The target is a stress-response A/B barrel domain-containing protein from Bacillota.

Target sequence: MVKHVVCMKFKDRGEAPKIAQMLRSLVGKVPTLLSMEVGLDYMQSQRSYDLVLIATYASREALDAYSVHPEHKKVQEYIHGVREAVVAVDYEY

Starting binder sequence: SRAEMYRPYREALRNGELSKEEIEIILRWVRHIRREAPGRETPEEEAADDAFEAELLAALAAQ

The predicted pose of the binder on its target:
């Protein structure tokens, strides 16, 4: 099992709710995506990002296949245009 | 179904929308799932796996 954790900061924080909906919509569209939780940050401190996603996959290969899925690529293209910063942790469990 | 799972990738491949690296990623994934469930596939699943893997290999060879 693989856990994929990503925190994003956007050029305009107002984008975060729309992006959360776009990410959540991938569940059921991308077969290798087993589950996804998306959270919007409430703290808004100096060190805060805007959004976190926490997703699960059966394997490293399943995560890689997810990344190149056409539906994910559409969402990623939009995010790339509005994202200011990103950090990620991927781990097996 | 296995065929439905592959369909978006197959369409992207046939439309020339995948880079060599992306094709290699998908090939590793197909081989991984076949390795994890040997002899448990239905004939339809085996046919879908065989067809898609062959298609990915042919696309890489044309690079």
């Amino acid at each position: 099992m693989v856990k994929h954790v990503v925190c994003m900061k956007f050029k305009d924080r107002g984008e975060a709710p729309k992006i959360a909906q776009m990410l959540r919509s991938l569940v059921g569209k991308v077969p290798t995506l087993l589950s996804m939780e998306v959270g919007l940050d409430y703290m808004q401190s100096q060190r805060s990002y805007d959004l976190v996603l926490i997703a699960t996959y059966a394997s490293r290969e399943a995560l890689d296949a997810y990344s190149v899925h056409p539906e994910h690529k559409k969402v990623q293209e939009y995010i790339h245009g509005v994202r200011e910063a990103v950090v990620a942790v991927d781990y097996e469990y | 179904s296995r065929a439905e799972m592959y369909r978006p990738y197959r369409e992207a491949l046939r439309n020339g929308e995948l880079s060599k690296e992306e094709i290699e990623i998908i090939l590793r994934w197909v081989r991984h799932i076949r390795r994890e469930a040997p002899g448990r596939e239905t004939p339809e699943e085996e046919a879908a796996d065989d067809a898609f893997e062959a298609e990915l290999l042919a696309a890489l060879a044309a690079q």

Every structure and effect described here comes from computational prediction, not from measurement.

## Mutant 1: Pro8Tyr

Q: What does Pro8Tyr, in the binder's first helix, do to the starting design?

A: Predicted binding is much weaker. Proline and tyrosine both rest against the target's His69 and Pro70, so the contacts leave the loss unexplained, though the larger ring may fit poorly. The starting design remains the incumbent.

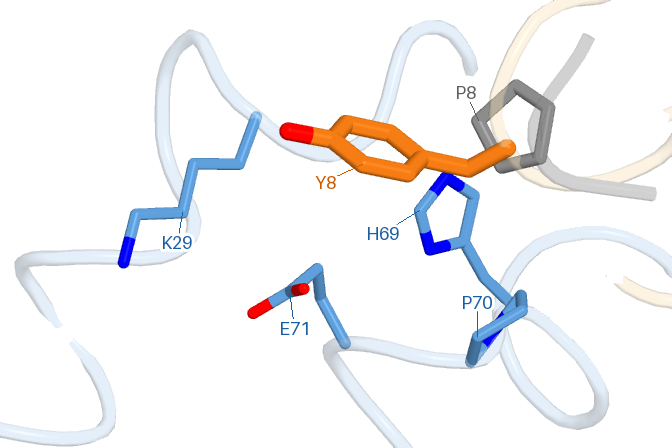
Pro8Tyr is shown with the old side chain in gray, the new one in orange, and target residues including His69 and Pro70 in blue. In every panel, a dashed line is a polar contact in that particular model; some don't hold up in repeat predictions, and the text doesn't count them.

## Mutant 2: Tyr9Asp

Q: How does Tyr9Asp, one position along the helix, fare?

A: It is a far poorer predicted binder. The binder's Tyr9 lies against target Ala65, Val68 and His69 and hydrogen-bonds to the Ala65 backbone, whereas the mutant cannot be placed reliably. A short, charged aspartate probably cannot cover this largely nonpolar patch.

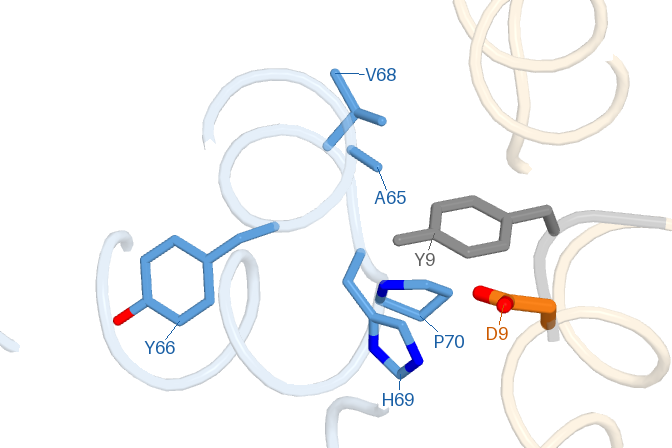
Tyr9Asp appears beside target Ala65, Val68 and His69.

## Mutant 3: Leu18Tyr

Q: What follows from Leu18Tyr, in the loop after the binder's first helix?

A: Predicted affinity increases, and this mutant becomes the incumbent. Leucine only grazes target Lys73, while tyrosine settles against target Val68 and hydrogen-bonds to its backbone. The longer side chain, tipped with a hydroxyl, seems to give the loop an anchor.

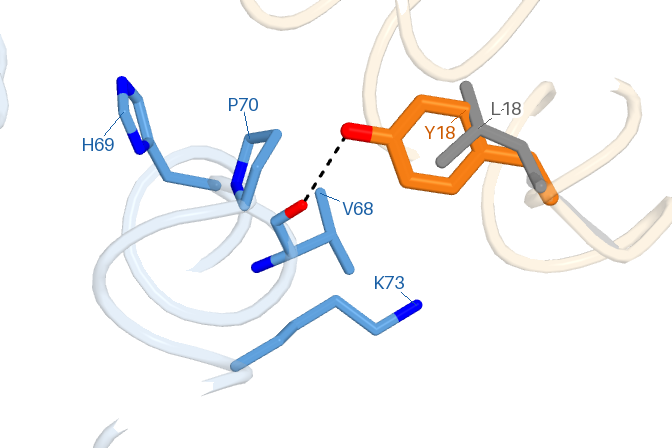
Leu18Tyr is drawn with target Val68, His69, Pro70 and Lys73.

## Mutant 4: Trp29Val/His32Tyr

Q: How does the binder respond to Trp29Val/His32Tyr in its second helix?

A: The pair is expected to hurt badly and is dropped. Trp29 spans target Thr32, Glu61 and Ala65, but valine reaches only Ala65. Tyr32 keeps histidine's contact with target Glu61 and loses Ser59. A new backbone hydrogen bond between binder Glu17 and target Lys73 does not compensate. Lost packing is a likely cause, though neither substitution is isolated.

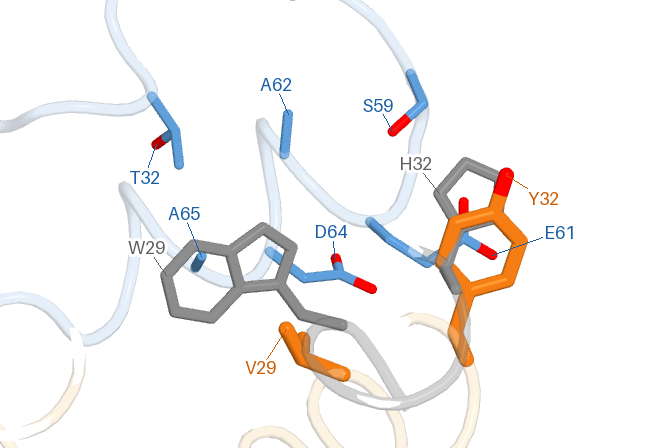
Trp29Val/His32Tyr is shown near target Thr32, Ser59, Glu61 and Ala65.

## Mutant 5: Pro8Gly

Q: What happens when Pro8Gly removes a side chain from the binder's first helix?

A: Predicted binding is about the same, so proline stays. Glycine hardly meets target His69 and Pro70, while binder Trp29 picks up target Ala62. Proline's packing on those two residues therefore appears dispensable.

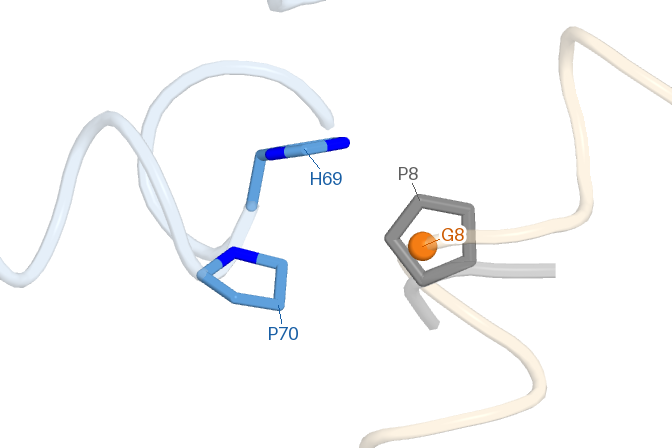
Pro8Gly appears with target His69 and Pro70.

## Mutant 6: Trp29Phe

Q: What does Trp29Phe, a smaller aromatic ring in the binder's second helix, do?

A: Predicted affinity holds steady, and the incumbent keeps tryptophan. Phenylalanine retains target Thr32, Glu61 and Ala65 and adds Ala62. This suggests that a broad, flat ring serves here, with no particular need for tryptophan's ring nitrogen.

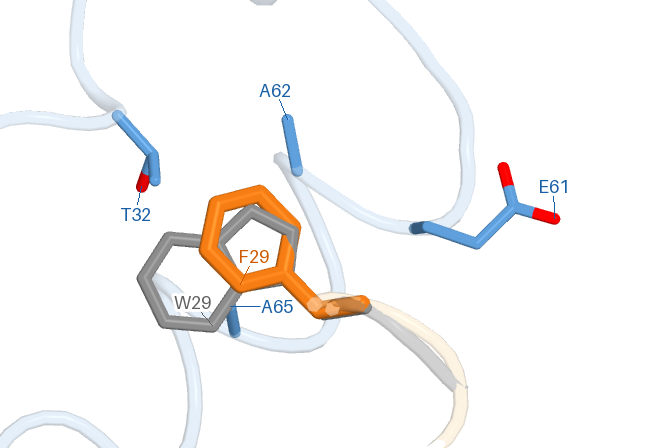
Trp29Phe is drawn with target Thr32, Glu61, Ala62 and Ala65.

## Mutant 7: Tyr9Phe/Gln63Glu

Q: How does Tyr9Phe/Gln63Glu, altering the binder's first helix and C-terminus, compare with the incumbent?

A: It is a poorer predicted binder and is set aside. Phe9 still touches target Ala65, Val68 and His69, and binder Trp29 gains target Ala62, but the hydrogen bond to the Ala65 backbone disappears. Binder residue 63 has no lasting target contact in either form. The missing hydroxyl is the likelier cause, although the added charge could contribute.

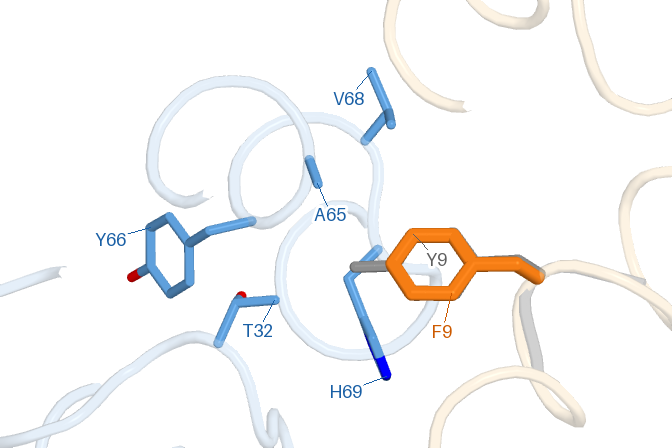
Tyr9Phe is shown beside target Ala65, Val68 and His69.

## Mutant 8: Tyr18Trp/His32Lys

Q: What comes of Tyr18Trp/His32Lys, in the binder's loop and second helix?

A: Predicted affinity decreases sharply, leaving the incumbent in place. Trp18 loses the hydrogen bond to the target's Val68 backbone and only brushes Val68 and Lys73. Lys32 keeps target Ser59 and Glu61 and forms a salt bridge with the latter, while binder Ile26 gains target Ala65. The lost loop anchor may outweigh these additions, but this pair alone cannot show that.

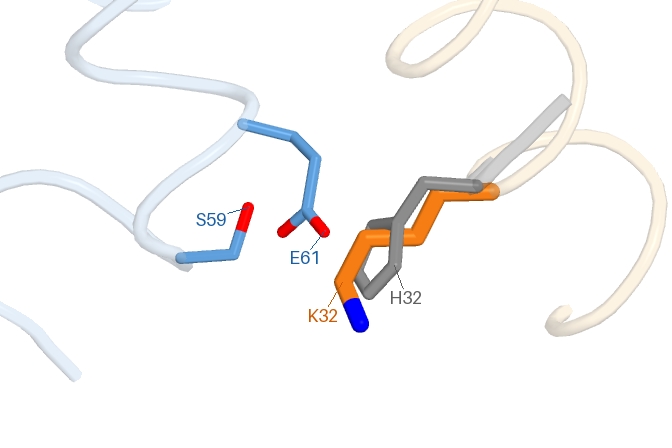
His32Lys appears with target Ser59 and Glu61.

## Mutant 9: Tyr9Phe/Glu17Phe

Q: What is the effect of Tyr9Phe/Glu17Phe, in the binder's first helix and the following loop?

A: Predicted binding is weaker, and neither substitution is kept. Phe17 leans on target Lys73, which glutamate scarcely reaches, and binder Trp29 adds target Ala62. Phe9 again preserves its packing but gives up the hydrogen bond to target Ala65. Two losing mutants now share that loss, which points to the bond without proving its role.

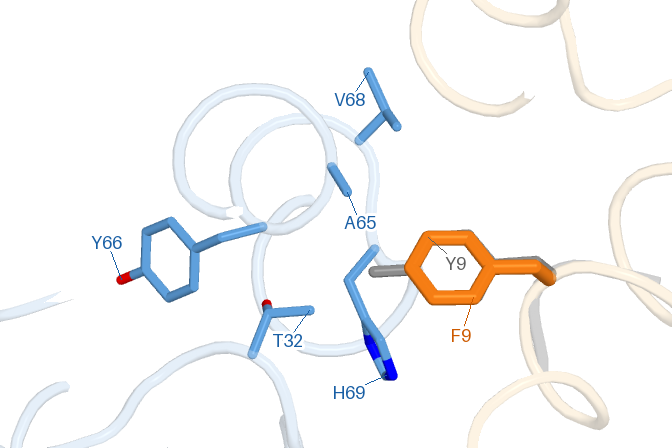
Tyr9Phe is drawn with target Thr32, Ala65, Tyr66, Val68 and His69.

## Mutant 10: Tyr18Trp

Q: What does the binder's loop substitution Tyr18Trp do alone?

A: It gives a far poorer predicted binder, so tyrosine stays. Close packing and the backbone hydrogen bond at target Val68 again give way to glancing contact with Val68 and Lys73, although binder Ile26 gains target Ala65. The large loss thus needs no change at binder position 32. Tryptophan probably cannot put its donor where tyrosine puts its hydroxyl.

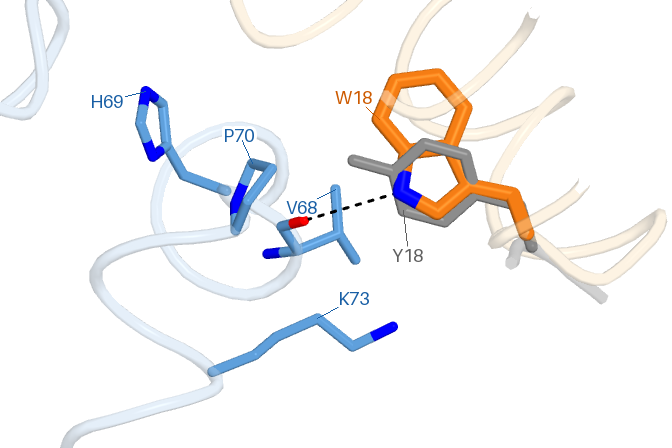
Tyr18Trp is shown near target Val68 and Lys73.

## Mutant 11: Arg40Gln

Q: How does Arg40Gln, in a loop beyond the binder's second helix, turn out?

A: Predicted affinity is essentially unchanged, and the incumbent stands. Neither side chain holds a consistent contact with the target, which plausibly explains why removing the charge matters so little.

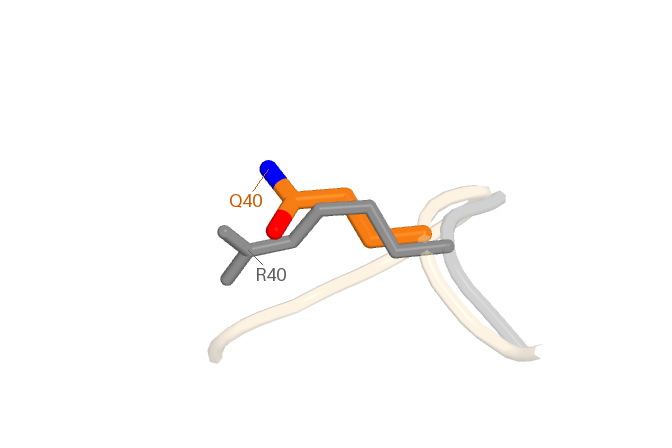
Arg40Gln appears with no target residue close enough to draw.

## Mutant 12: Tyr9Arg/Ile25Leu

Q: What happens with Tyr9Arg/Ile25Leu, in the binder's first and second helices?

A: Predicted binding is far weaker, and the pair is discarded. In the incumbent, Tyr9 covers target Ala65, Val68 and His69, and Ile25 meets target Asp64 and Val68. The mutant has no dependable bound arrangement. Flexible, charged arginine may be a poor stand-in for the ring, but leucine's different branching could also matter.

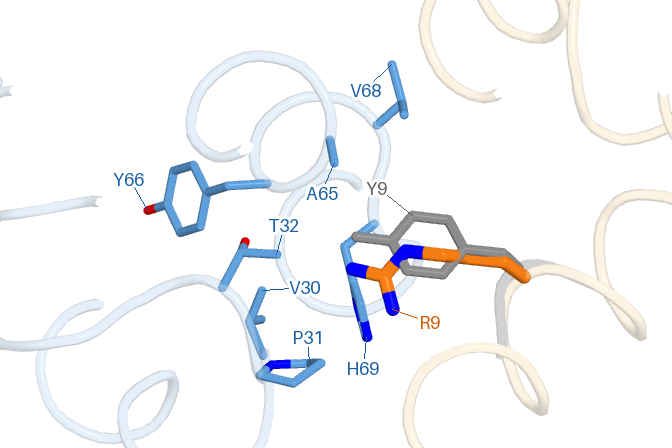
Tyr9Arg, with the mutant laid onto the earlier design's pose, is shown near target Ala65, Val68 and His69.

## Mutant 13: Glu22Arg/His32Leu

Q: How does Glu22Arg/His32Leu, within the binder's second helix, fare?

A: It is expected to hurt greatly and is not carried forward. Arg22 still touches target Val68, but glutamate's salt bridge to target Lys73 is gone, and the two positive charges may repel. Leu32 retains target Glu61 and loses Ser59. Either substitution, or both, could be responsible.

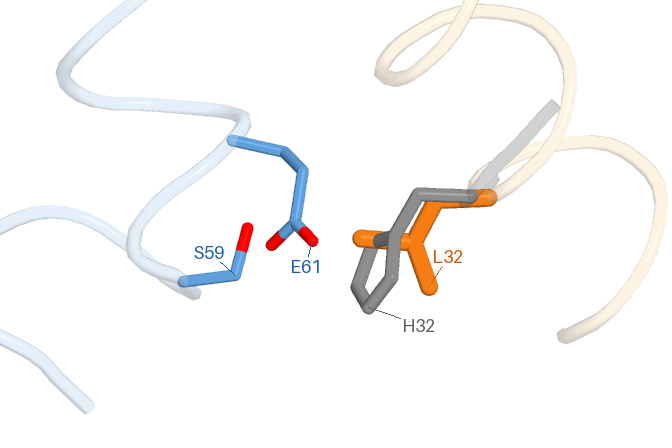
His32Leu is drawn beside target Ser59 and Glu61.

## Mutant 14: Glu22Tyr

Q: What does Glu22Tyr do by itself in the same helix?

A: Predicted affinity decreases steeply, so glutamate stays. Binder Glu22 lies on target Val68 and pairs with Lys73, whereas the tyrosine mutant's placement is uncertain. Loss of the charge pair, the ring's bulk, or both may be the cause.

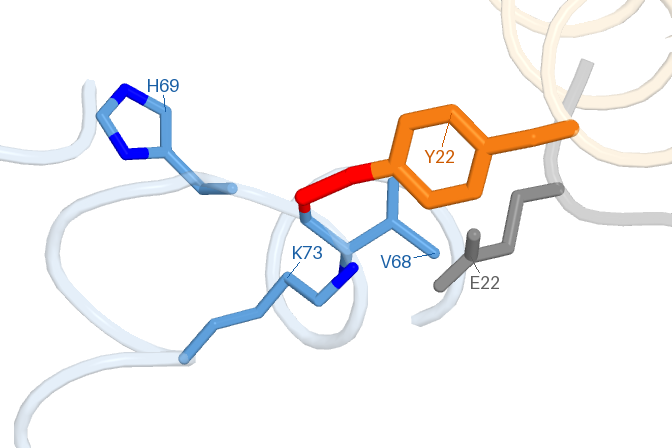
Glu22Tyr appears with target Val68, His69 and Lys73.

## Mutant 15: Pro8Gly/Tyr9Trp

Q: What results from Pro8Gly/Tyr9Trp, at neighboring positions in the binder's first helix?

A: This is a better predicted binder, and both substitutions join Tyr18 in the new incumbent. Trp9 keeps tyrosine's contacts with target Ala65, Val68 and His69, including the Ala65 backbone hydrogen bond, and extends to Pro31 and Thr32. Gly8 largely lets go of target His69 and Pro70, while binder Ala12 gains Pro70 and binder Trp29 gains target Ala62.

Since Pro8Gly alone changes little, the gain probably comes from tryptophan, which offers a wider ring while still donating a hydrogen bond. Glycine may help to accommodate it.

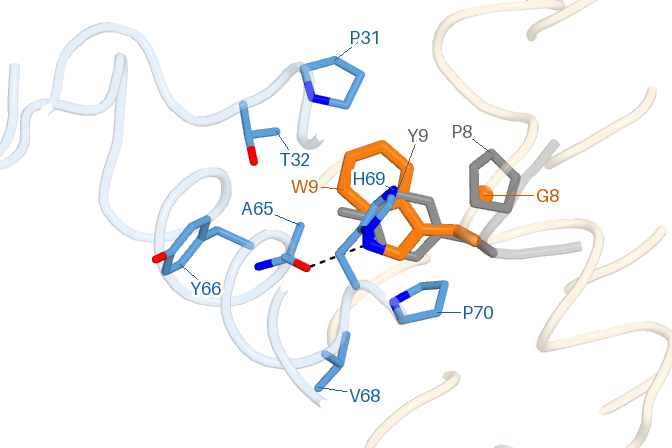
Pro8Gly/Tyr9Trp is shown with target Pro31, Thr32, Ala65, Val68, His69 and Pro70.

## Mutant 16: Tyr18Ala/Glu22Ile

Q: How does Tyr18Ala/Glu22Ile, in the binder's loop and second helix, compare with this incumbent?

A: Predicted binding is weaker, and the incumbent is retained. Ala18 makes no lasting contact, forfeiting tyrosine's packing and hydrogen bond at target Val68. Ile22 still meets Val68 but cannot form the salt bridge with target Lys73. Both polar losses may contribute, in unknown shares.

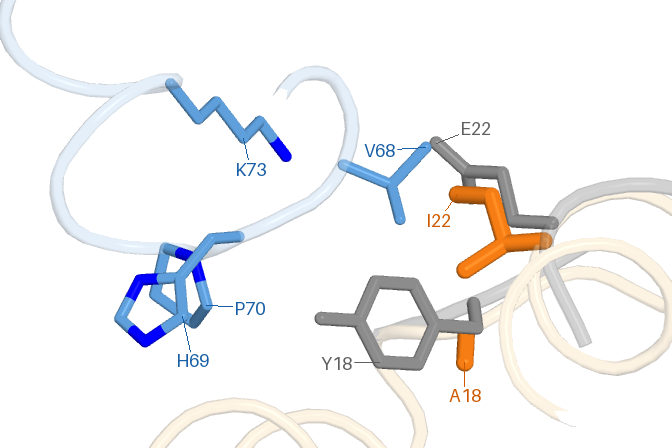
Tyr18Ala/Glu22Ile is drawn near target Val68 and Lys73.

## The resulting design

The best design overall carries Pro8Gly/Tyr9Trp/Leu18Tyr. It is a far better predicted binder than the start, with a confidently modeled interface.

Final binder sequence: SRAEMYRGWREALRNGEYSKEEIEIILRWVRHIRREAPGRETPEEEAADDAFEAELLAALAAQ

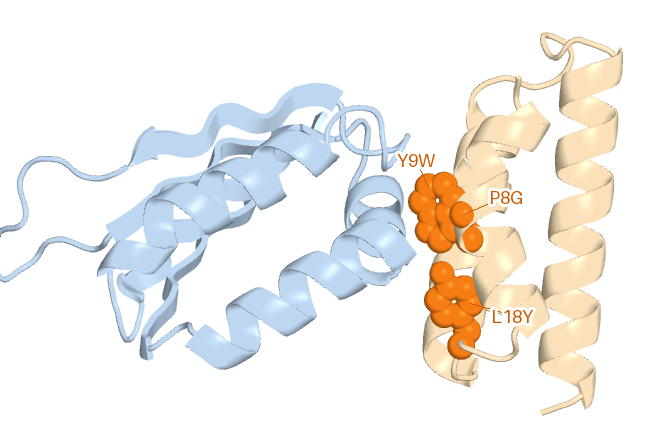
The whole complex shows the target in pale blue and the binder in pale orange, with Pro8Gly/Tyr9Trp/Leu18Tyr as orange spheres.

The predictions favor a binder that covers the target's helical surface around Ala65 and Val68 with aromatic side chains that also hydrogen-bond to its backbone. At binder position 9, that means tryptophan, tested alongside Gly8, or else tyrosine. At position 18, it means tyrosine.

Along the binder's second helix, they favor glutamate at 22 to pair with target Lys73, and tryptophan or phenylalanine at 29 to span target Thr32, Glu61 and Ala65. Binder His32 meets target Ser59 and Glu61, though its importance is never isolated. Nonpolar binder residues complete the interface: Met5 on target Pro31, Ala12 on Pro70, and Ile25 and Ile26 on Val68.

The single substitutions argue against tyrosine at binder positions 8 and 22, aspartate at 9 and tryptophan at 18. Less directly, the pairs warn against phenylalanine or arginine at 9, small side chains at 18 or 29, and removing or reversing the charge at 22.